Side-chain replacements in a nanobody designed against Paenibacillus Immunity protein 22

The starting design is a 119-residue nanobody modeled against Immunity protein 22 from Paenibacillus. It sits on an acidic and aromatic surface formed largely by loops. No affinities were measured, and all structures and binding outcomes described here are predictions.

Target sequence: MDKDLTDESRVSLWLGSWSSEEAAQAYVEGSYTEDGDYVPSPFERDFAFRYDPDFIELNFKETPAADWESLLQGHSYDEEIIPAFMEEIGPLSRSFNTVILVYNLAYDAEHLRSGTAAGELEYIGQAAYD

Starting design: QVKLEESGGGLVQAGRSLRLSCAASEHDRKIYALGWFRQAPGKERESVAVIKYFSGGTSYADSVKGRFTISRDNAKKTLYLQMNSLKPEDTAVYYCAAIKDKEYNVDSWGQGTQVTVSS

Co-folded model of the target and the binder:
């Protein structure tokens, strides 16, 4: 809550396996009370951070993929971030159907995984994007 | 700076539709949002529609809600404004803009395209 993970040179990546696009979208949605108080999304709660919703990208795939190009092509700055994640992380060992990117944020890796009945999510890492 | 080129303007009758396009060819700077603005003769330039660069969230001026739709094709790097149910009050030069921050400071403007709606 008090930590500031903002870093305009970085993008942080999570990959997951979700039952549906709707379930994945609900996972990252925050809400507000009648009095206007913010209620963090399950994503924010499970990974113990805040992010600016203007900088999140989510993609759900009908067919899981295990390669960087299939997972990241079409995302903002994909020509920069695909090689950056390949260099930073190396090849992936399993397939995923859900991509979550948070730009301008360097996640501190406080929590590596989350899971619900509707899906699971793994923090993969971060990369430079510039 | 982002290079922006508008097209699709013209003369149309009230009640009809027009679609504006904006090629956003480059590149180099981090952009908070893309948007359409318009300026009628003797008036200040006003925001019409904005789309957040990453999230895709949209917002619209009250005068165009329900009639105009902003959208973006990332593969073609093109911003669109679909203008339905046009009114004479929509007559203006329309500009696309790259918005660099939440204060709506504009990084760059296109050259503008004239939309004239006749009654």
């Amino acid at each position: 809550m008090d930590k500031d993970l903002t870093d305009e040179s970085r993008v942080s990546l999570w990959l997951g396996s979700w039952s549906s696009e709707e379930a994945a979208q609900a996972y990252v949605e925050g809400s507000y009370t009648e009095d206007g108080d913010y209620v963090p999304s399950p994503f924010e709660r499970d990974f113990a951070f805040r992010y600016d919703p203007d900088f999140i990208e989510l993609n759900f795939k009908e067919t899981p993929a295990a390669d960087w190009e299939s997972l990241l092509q079409g995302h903002s700055y994909d020509e920069e971030i695909i090689p950056a994640f390949m260099e930073e992380i190396g090849p992936l060992s399993r397939s995923f159907n859900t991509v979550i990117l948070v730009y301008n944020l360097a996640y501190d890796a406080e929590h590596l995984r989350s899971g619900t009945a509707a899906g699971e999510l793994e923090y993969i890492g971060q990369a430079a994007y510039d | 700076q982002v290079k922006l080129e508008e097209s699709g303007g013209g003369l149309v009758q009230a009640g009809r539709s027009l679609r504006l396009s904006c090629a956003a060819s480059e590149h180099d700077r981090k952009i908070y949002a893309l948007g359409w603005f318009r300026q009628a003769p003797g008036k200040e330039r006003e925001s019409v529609a904005v789309i957040k660069y990453f999230s895709g969230g949209t917002s619209y001026a009250d005068s165009v809600k329900g009639r105009f739709t902003i959208s973006r094709d990332n593969a073609k790097k093109t911003l669109y404004l679909q203008m339905n149910s046009l009114k004479p009050e929509d007559t203006a030069v329309y500009y696309c803009a790259a918005i660099k921050d939440k204060e709506y400071n504009v990084d760059s403007w296109g050259q503008g395209t004239q939309v004239t709606v006749s009654s």

Numbering is sequential along each chain, and residues belong to the binder unless marked as the target's. In CDR2, Phe54 lies against target Phe55, Glu57, Ser76, Tyr77 and Tyr103. Tyr32, Lys52 and Ser55 converge on target Asp54, while Lys102 in CDR3 pairs with target Asp52. Lys30 in CDR1 reaches target Glu8, Tyr129 and Asp130. Each step modifies the current lead, the best design so far.

The first step is Phe54Trp, at the ring lying among the target's aromatic residues. Modeling suggests that the binder loses affinity, and Phe54 stays. Tryptophan keeps most of the same neighbors but loses target Ser76, so the larger ring may fit less well.

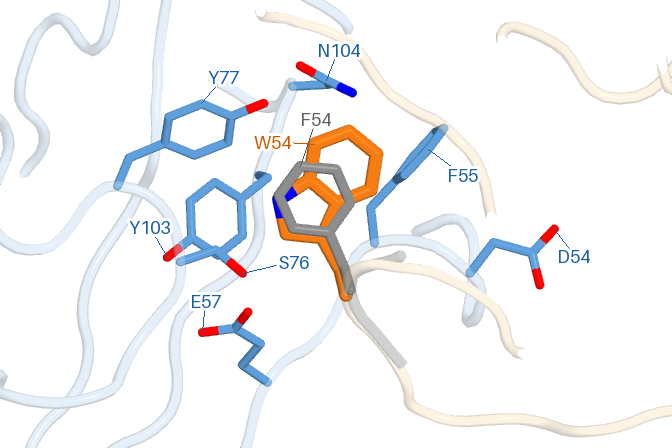
Phe54Trp, with the old side chain in gray, the new in orange, and target residues including Phe55, Tyr77 and Tyr103 in blue. In every panel, a dashed line is a polar contact in that particular model; only those that persist from model to model count as bonds in the text.

The next step combines Phe54Leu with Ile31Glu, where isoleucine grazes target Tyr77. The pair pushes predicted binding sharply downward and is dropped. No reliable pose emerges. Losing the ring or adding negative charge near an acidic surface could be responsible.

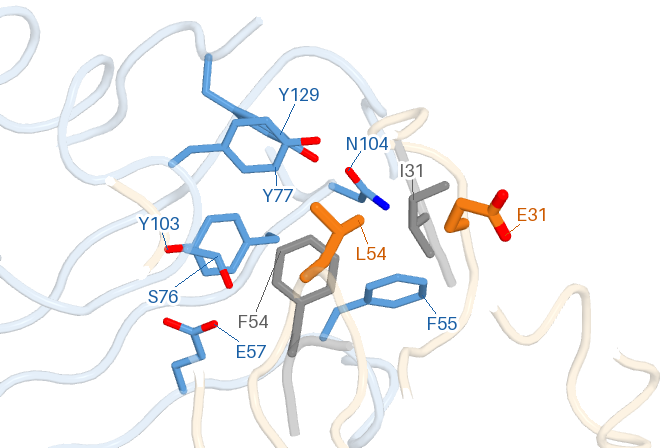
Phe54Leu and Ile31Glu near target Phe55, Tyr77 and Tyr103.

Arg29Tyr and Phe54Tyr follow, changing an arginine that only brushes target Tyr77 and the same central ring. Judged against the current lead, the variant's predicted hold is firmer, and both replacements are carried forward. Tyr54 preserves the packing and adds a hydrogen bond to target Tyr77, while Tyr29 makes no persistent contact. The new hydroxyl is a plausible cause, although its effect is not isolated.

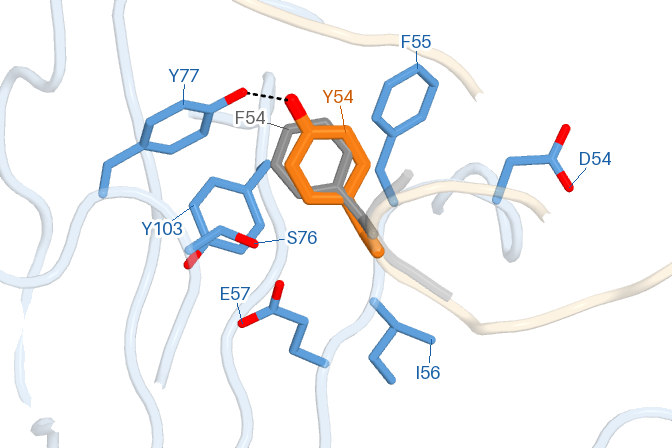
Phe54Tyr among target Phe55, Ser76, Tyr77 and Tyr103.

Ile31Phe and Tyr53Arg alter residues that lightly touch target Tyr77, with Tyr53 also skirting target Glu57 and Ser76. Modeling suggests a loss of affinity, and neither is kept. The binder adopts a different pose, in which Arg53 forms a salt bridge with target Asp52 and Phe31 has no stable partner. The new charge pair apparently does not compensate for the rearrangement.

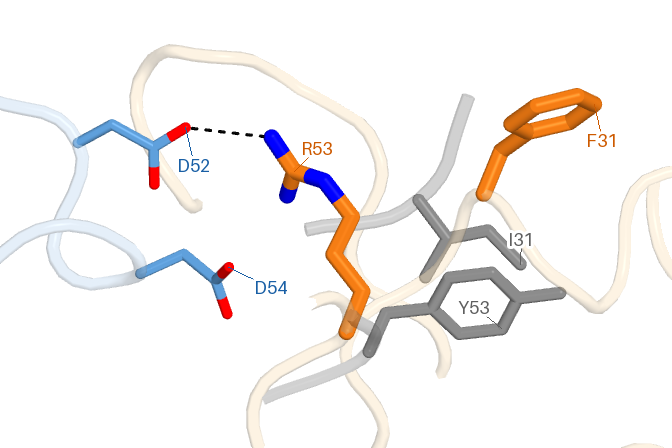
Tyr53Arg and Ile31Phe with target Asp52 and Asp54, the old binder superposed on the new pose.

Tyr53Arg is next paired with Tyr54Phe, which removes the hydroxyl from the residue bonded to target Tyr77. This pushes computed binding downward, leaving the lead unchanged. Arg53 rests against target Tyr77, and backbone hydrogen bonds appear at Tyr29 and Ser55. Phe54 packs as before without the hydrogen bond, but either replacement could account for the loss.

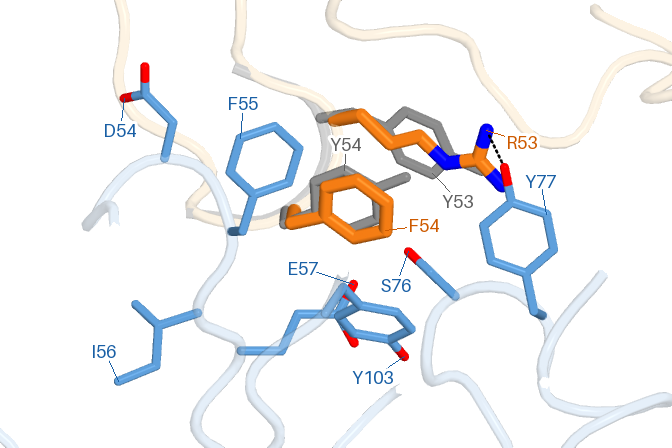
Tyr54Phe and Tyr53Arg near target Glu57, Ser76 and Tyr77.

Tyr53Gln and Ser55Asn replace the lightly engaged tyrosine and a serine that contacts target Asp54 and the backbone of target Ile56. The modeled hold is firmer, and this variant becomes the current lead. Gln53 hydrogen-bonds to target Ser76, and Asn55 to the backbone of target Pro53. Neutral amides seem to suit these polar edges of the aromatic patch, though their separate contributions are unknown.

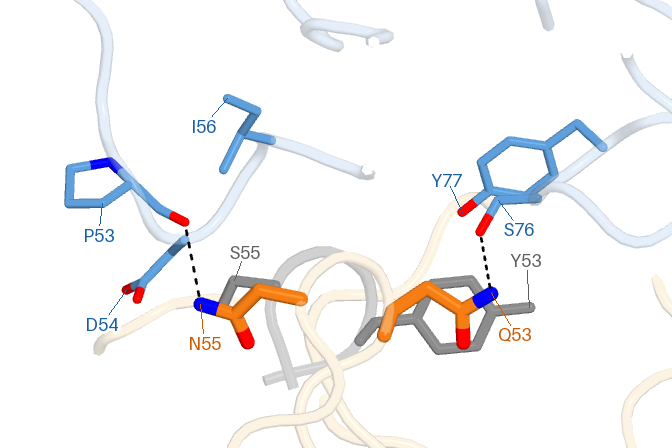
Ser55Asn and Tyr53Gln with target Pro53, Asp54 and Ser76.

Lys30Leu and Tyr32Phe come next. Lys30 bonds to the backbone of target Glu8 and lies along target Tyr129 and Asp130, while Tyr32 hydrogen-bonds to target Asp54. Modeling suggests a large loss of affinity, and the pair is discarded. The binder cannot be placed with confidence. Both replacements remove hydrogen-bond donors, which this acidic surface may require at one position or both.

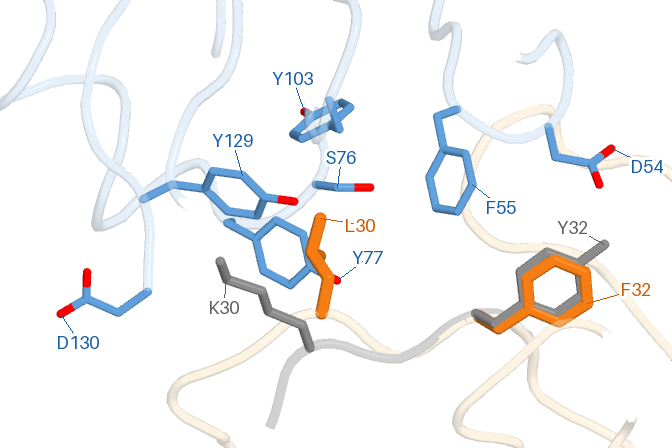
Lys30Leu and Tyr32Phe superposed on the earlier pose, near target Asp54, Tyr129 and Asp130.

Tyr32Lys and Lys102His both change partners of target Asp54, and Lys102 now forms salt bridges with both that residue and target Asp52. Together they drive predicted binding far downward and are set aside. No dependable pose remains. Histidine is shorter than lysine and mostly neutral, so it probably cannot sustain those bridges, and losing the ring at position 32 may also matter.

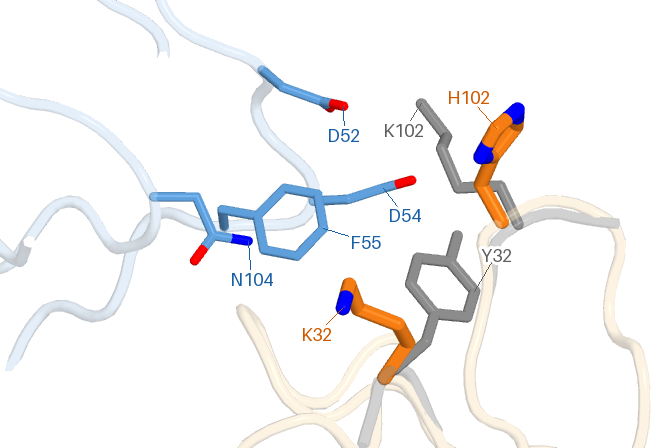
Lys102His and Tyr32Lys superposed on the earlier pose, near target Asp52 and Asp54.

Lys52Arg and Lys102Tyr replace the lysines that pair with target Asp54. Against the current lead, the predicted hold is much looser, so both lysines stay. The pose is unresolved. Arginine preserves the charge whereas tyrosine removes it, making position 102 the likelier cause on chemical grounds.

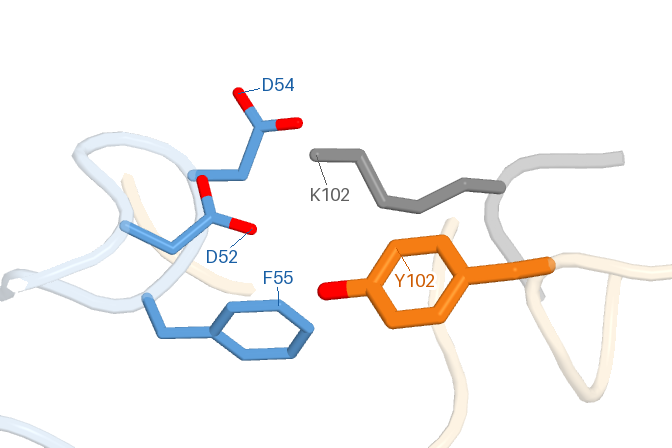
Lys102Tyr superposed on the earlier pose, beside target Asp52, Asp54 and Phe55.

His27Phe and Lys30Phe change a histidine with no lasting contact and the lysine that reaches target Glu8. Modeling suggests that affinity falls steeply, and the lead stands. No convincing pose is found. A phenyl ring cannot donate the lysine's hydrogen bond, which may explain the result, although His27Phe could contribute.

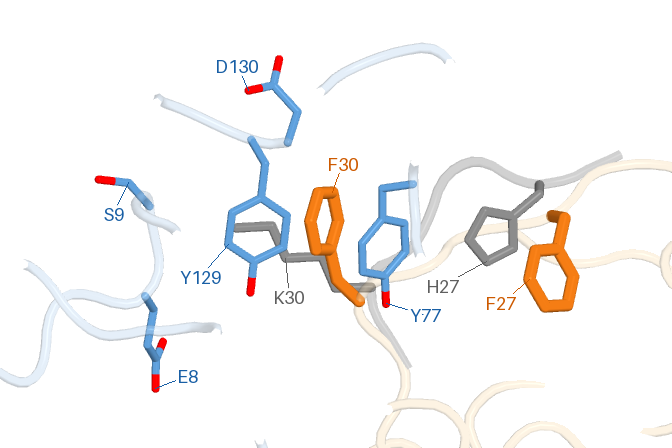
Lys30Phe and His27Phe superposed on the earlier pose, near target Glu8, Tyr129 and Asp130.

Tyr32Phe and Tyr54Lys replace the tyrosines bonded to target Asp54 and Tyr77, respectively. They push computed binding strongly downward and are not kept. The variant has no reliable placement, perhaps because a flexible, charged chain substitutes poorly for a ring among aromatic neighbors.

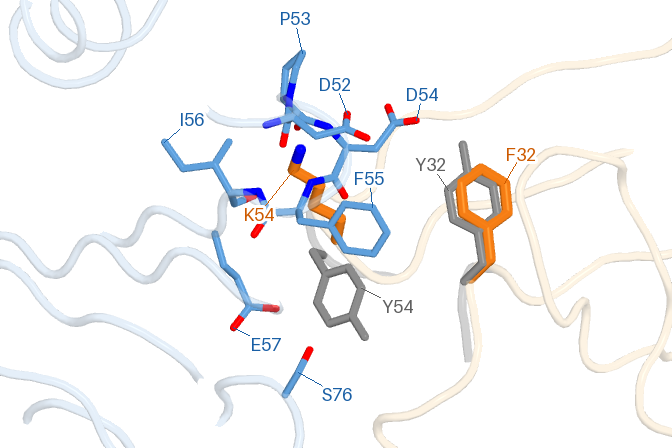
Tyr54Lys and Tyr32Phe superposed on the earlier pose, near target Asp54, Phe55 and Glu57.

Tyr32Phe is then made alone, removing the hydroxyl directed at target Asp54. The predicted hold is neither clearly firmer nor looser, and the lead keeps Tyr32. Phe32 lies against target Asp54 and Phe55, so the hydrogen bond appears dispensable. This points to Lys30Leu and Tyr54Lys as the main liabilities in the earlier pairs containing Tyr32Phe.

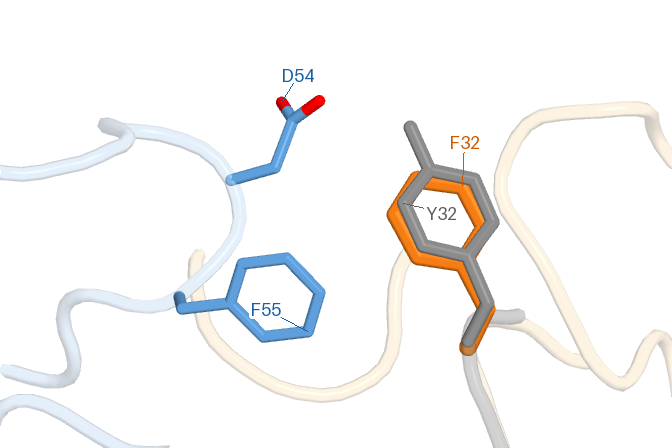
Tyr32Phe beside target Asp54 and Phe55.

Tyr54Phe and Lys102Arg alter the tyrosine bonded to target Tyr77 and the lysine bridging target Asp52 and Asp54. Modeling suggests lower affinity, and the variant is dropped. Arg102 keeps the salt bridges, while Phe54 packs without the hydrogen bond. This again hints that the hydroxyl matters, though a cost from arginine cannot be excluded.

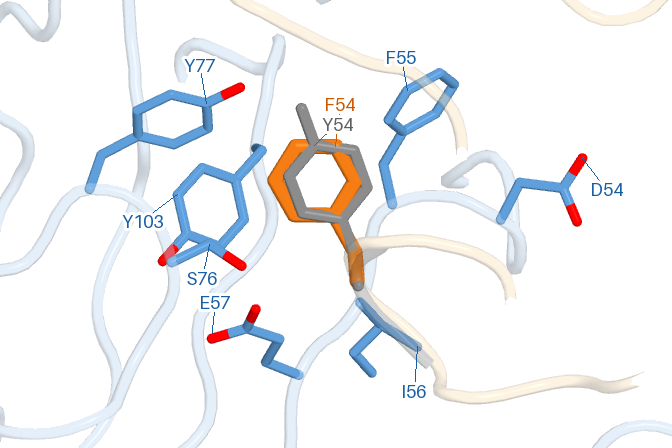
Tyr54Phe among target Phe55, Ser76, Tyr77 and Tyr103.

Lys52Arg and Tyr54Ile change a salt-bridge partner of target Asp54 and the ring in the aromatic patch. Predicted binding moves downward, and the lead is unchanged. Arg52 maintains the bridge. Ile54 keeps much of the packing but loses target Ser76 and the hydrogen bond to target Tyr77, and a bond from Asn74 to the backbone of target Gly74 also disappears. These losses may outweigh the new contacts at Gln53 and Asn55.

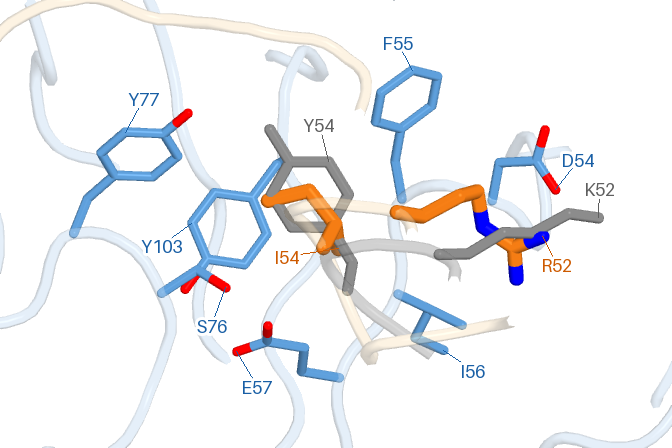
Tyr54Ile and Lys52Arg near target Asp54, Phe55 and Tyr77.

Tyr29Arg and Tyr32Arg replace one tyrosine that skims target Tyr77 and another bonded to target Asp54. Relative to the current lead, the modeled hold is far looser, and both tyrosines stay. In a shifted pose, Arg29 pairs with target Asp130 and Arg32 with target Asp52 and Asp54, while Lys30 loses its original interactions. Extra salt bridges seem to be a poor trade when they displace an existing anchor.

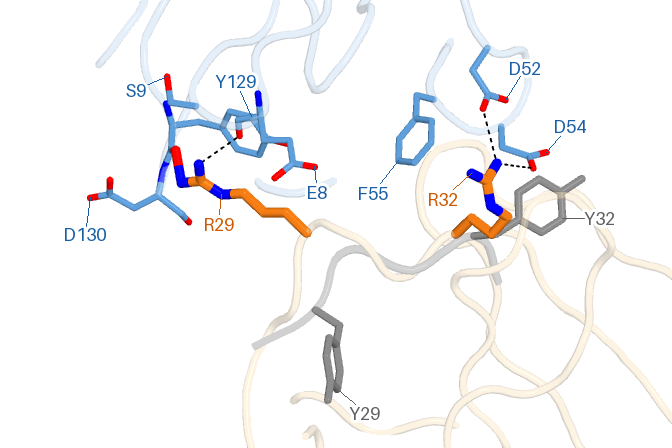
Tyr29Arg and Tyr32Arg with target Asp52, Asp54 and Asp130, the old binder superposed on the new pose.

Tyr54Trp enlarges the ring that touches target Asp54, Phe55, Ser76, Tyr77 and Tyr103. Modeling suggests a large drop in affinity, and tyrosine is retained. No trustworthy pose results. As with Phe54Trp, excess bulk is a likely reason, here compounded by loss of the hydroxyl.

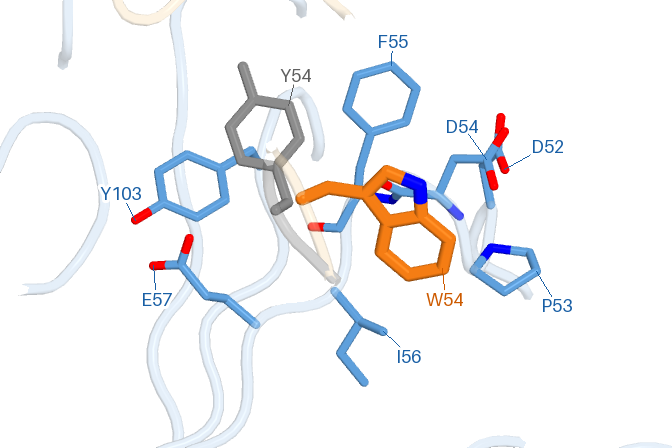
Tyr54Trp superposed on the earlier pose, near target Phe55, Glu57 and Tyr103.

Tyr54Asp puts a short acidic side chain among the same neighbors. It pushes predicted binding far downward and is rejected. The pose is again uncertain. Aspartate offers little packing surface and is probably repelled by target Asp54 and Glu57.

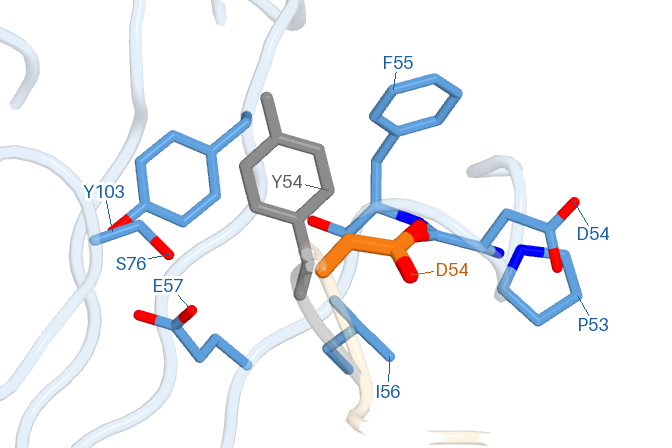
Tyr54Asp superposed on the earlier pose, near target Asp54, Phe55 and Glu57.

Asp28Pro changes a CDR1 residue that has no consistent contact with the target. Judged against the current lead, the predicted hold is firmer, and the replacement is kept. Pro28 only grazes target Tyr77, but Tyr29 now settles against target Tyr77 and Glu80 and bonds to the backbone of target Tyr129. Lys30 gives up its packing with target Asp130, and Asn74 its bond to target Gly74. Proline may act indirectly by shaping the loop, and removing a negative charge may also help.

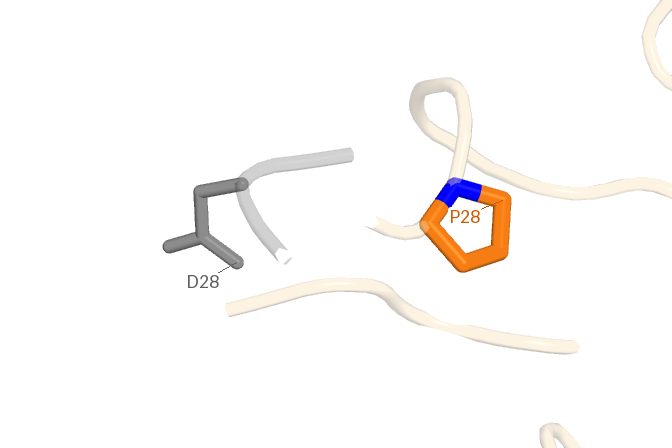
Asp28Pro, with the old binder superposed on the new pose and no target residue near enough to be drawn.

This design is the best overall. It carries Asp28Pro, Arg29Tyr, Tyr53Gln, Phe54Tyr and Ser55Asn, has a confidently modeled interface, and is predicted to bind far better than the starting design.

Final design: QVKLEESGGGLVQAGRSLRLSCAASEHPYKIYALGWFRQAPGKERESVAVIKQYNGGTSYADSVKGRFTISRDNAKKTLYLQMNSLKPEDTAVYYCAAIKDKEYNVDSWGQGTQVTVSS

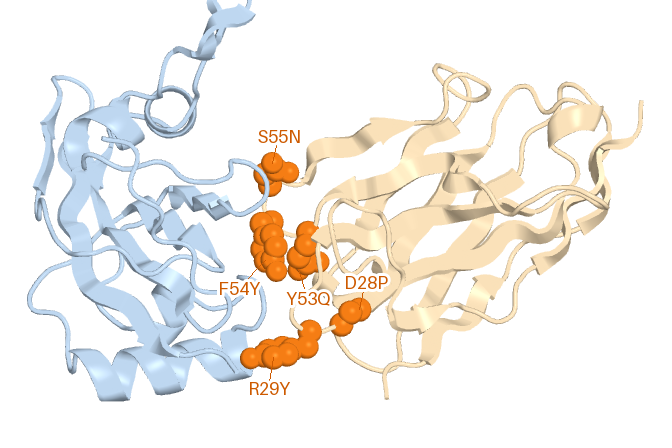
The final complex, with the target in pale blue, the binder in pale orange and side chains that differ from the start as orange spheres.

Against this target, the predictions favor tyrosine at binder position 54, packed among target Phe55, Ser76, Tyr77 and Tyr103 and hydrogen-bonded to target Tyr77, with neutral amides flanking it at positions 53 and 55. They favor keeping Lys52 and Lys102 at the acidic patch of target Asp52 and Asp54, beside either tyrosine or phenylalanine at position 32. Elsewhere in CDR1, they favor Pro28 next to Tyr29, with Lys30 bonding to the backbone of target Glu8 and Tyr129.

They argue against tryptophan or aspartate at position 54. From paired replacements only, they also disfavor aliphatic residues or lysine there, hydrophobic residues at position 30, arginine at 53 and loss of the charge at 102. Although the site is acidic, added positive charges that move the binder out of its pose are expected to weaken binding.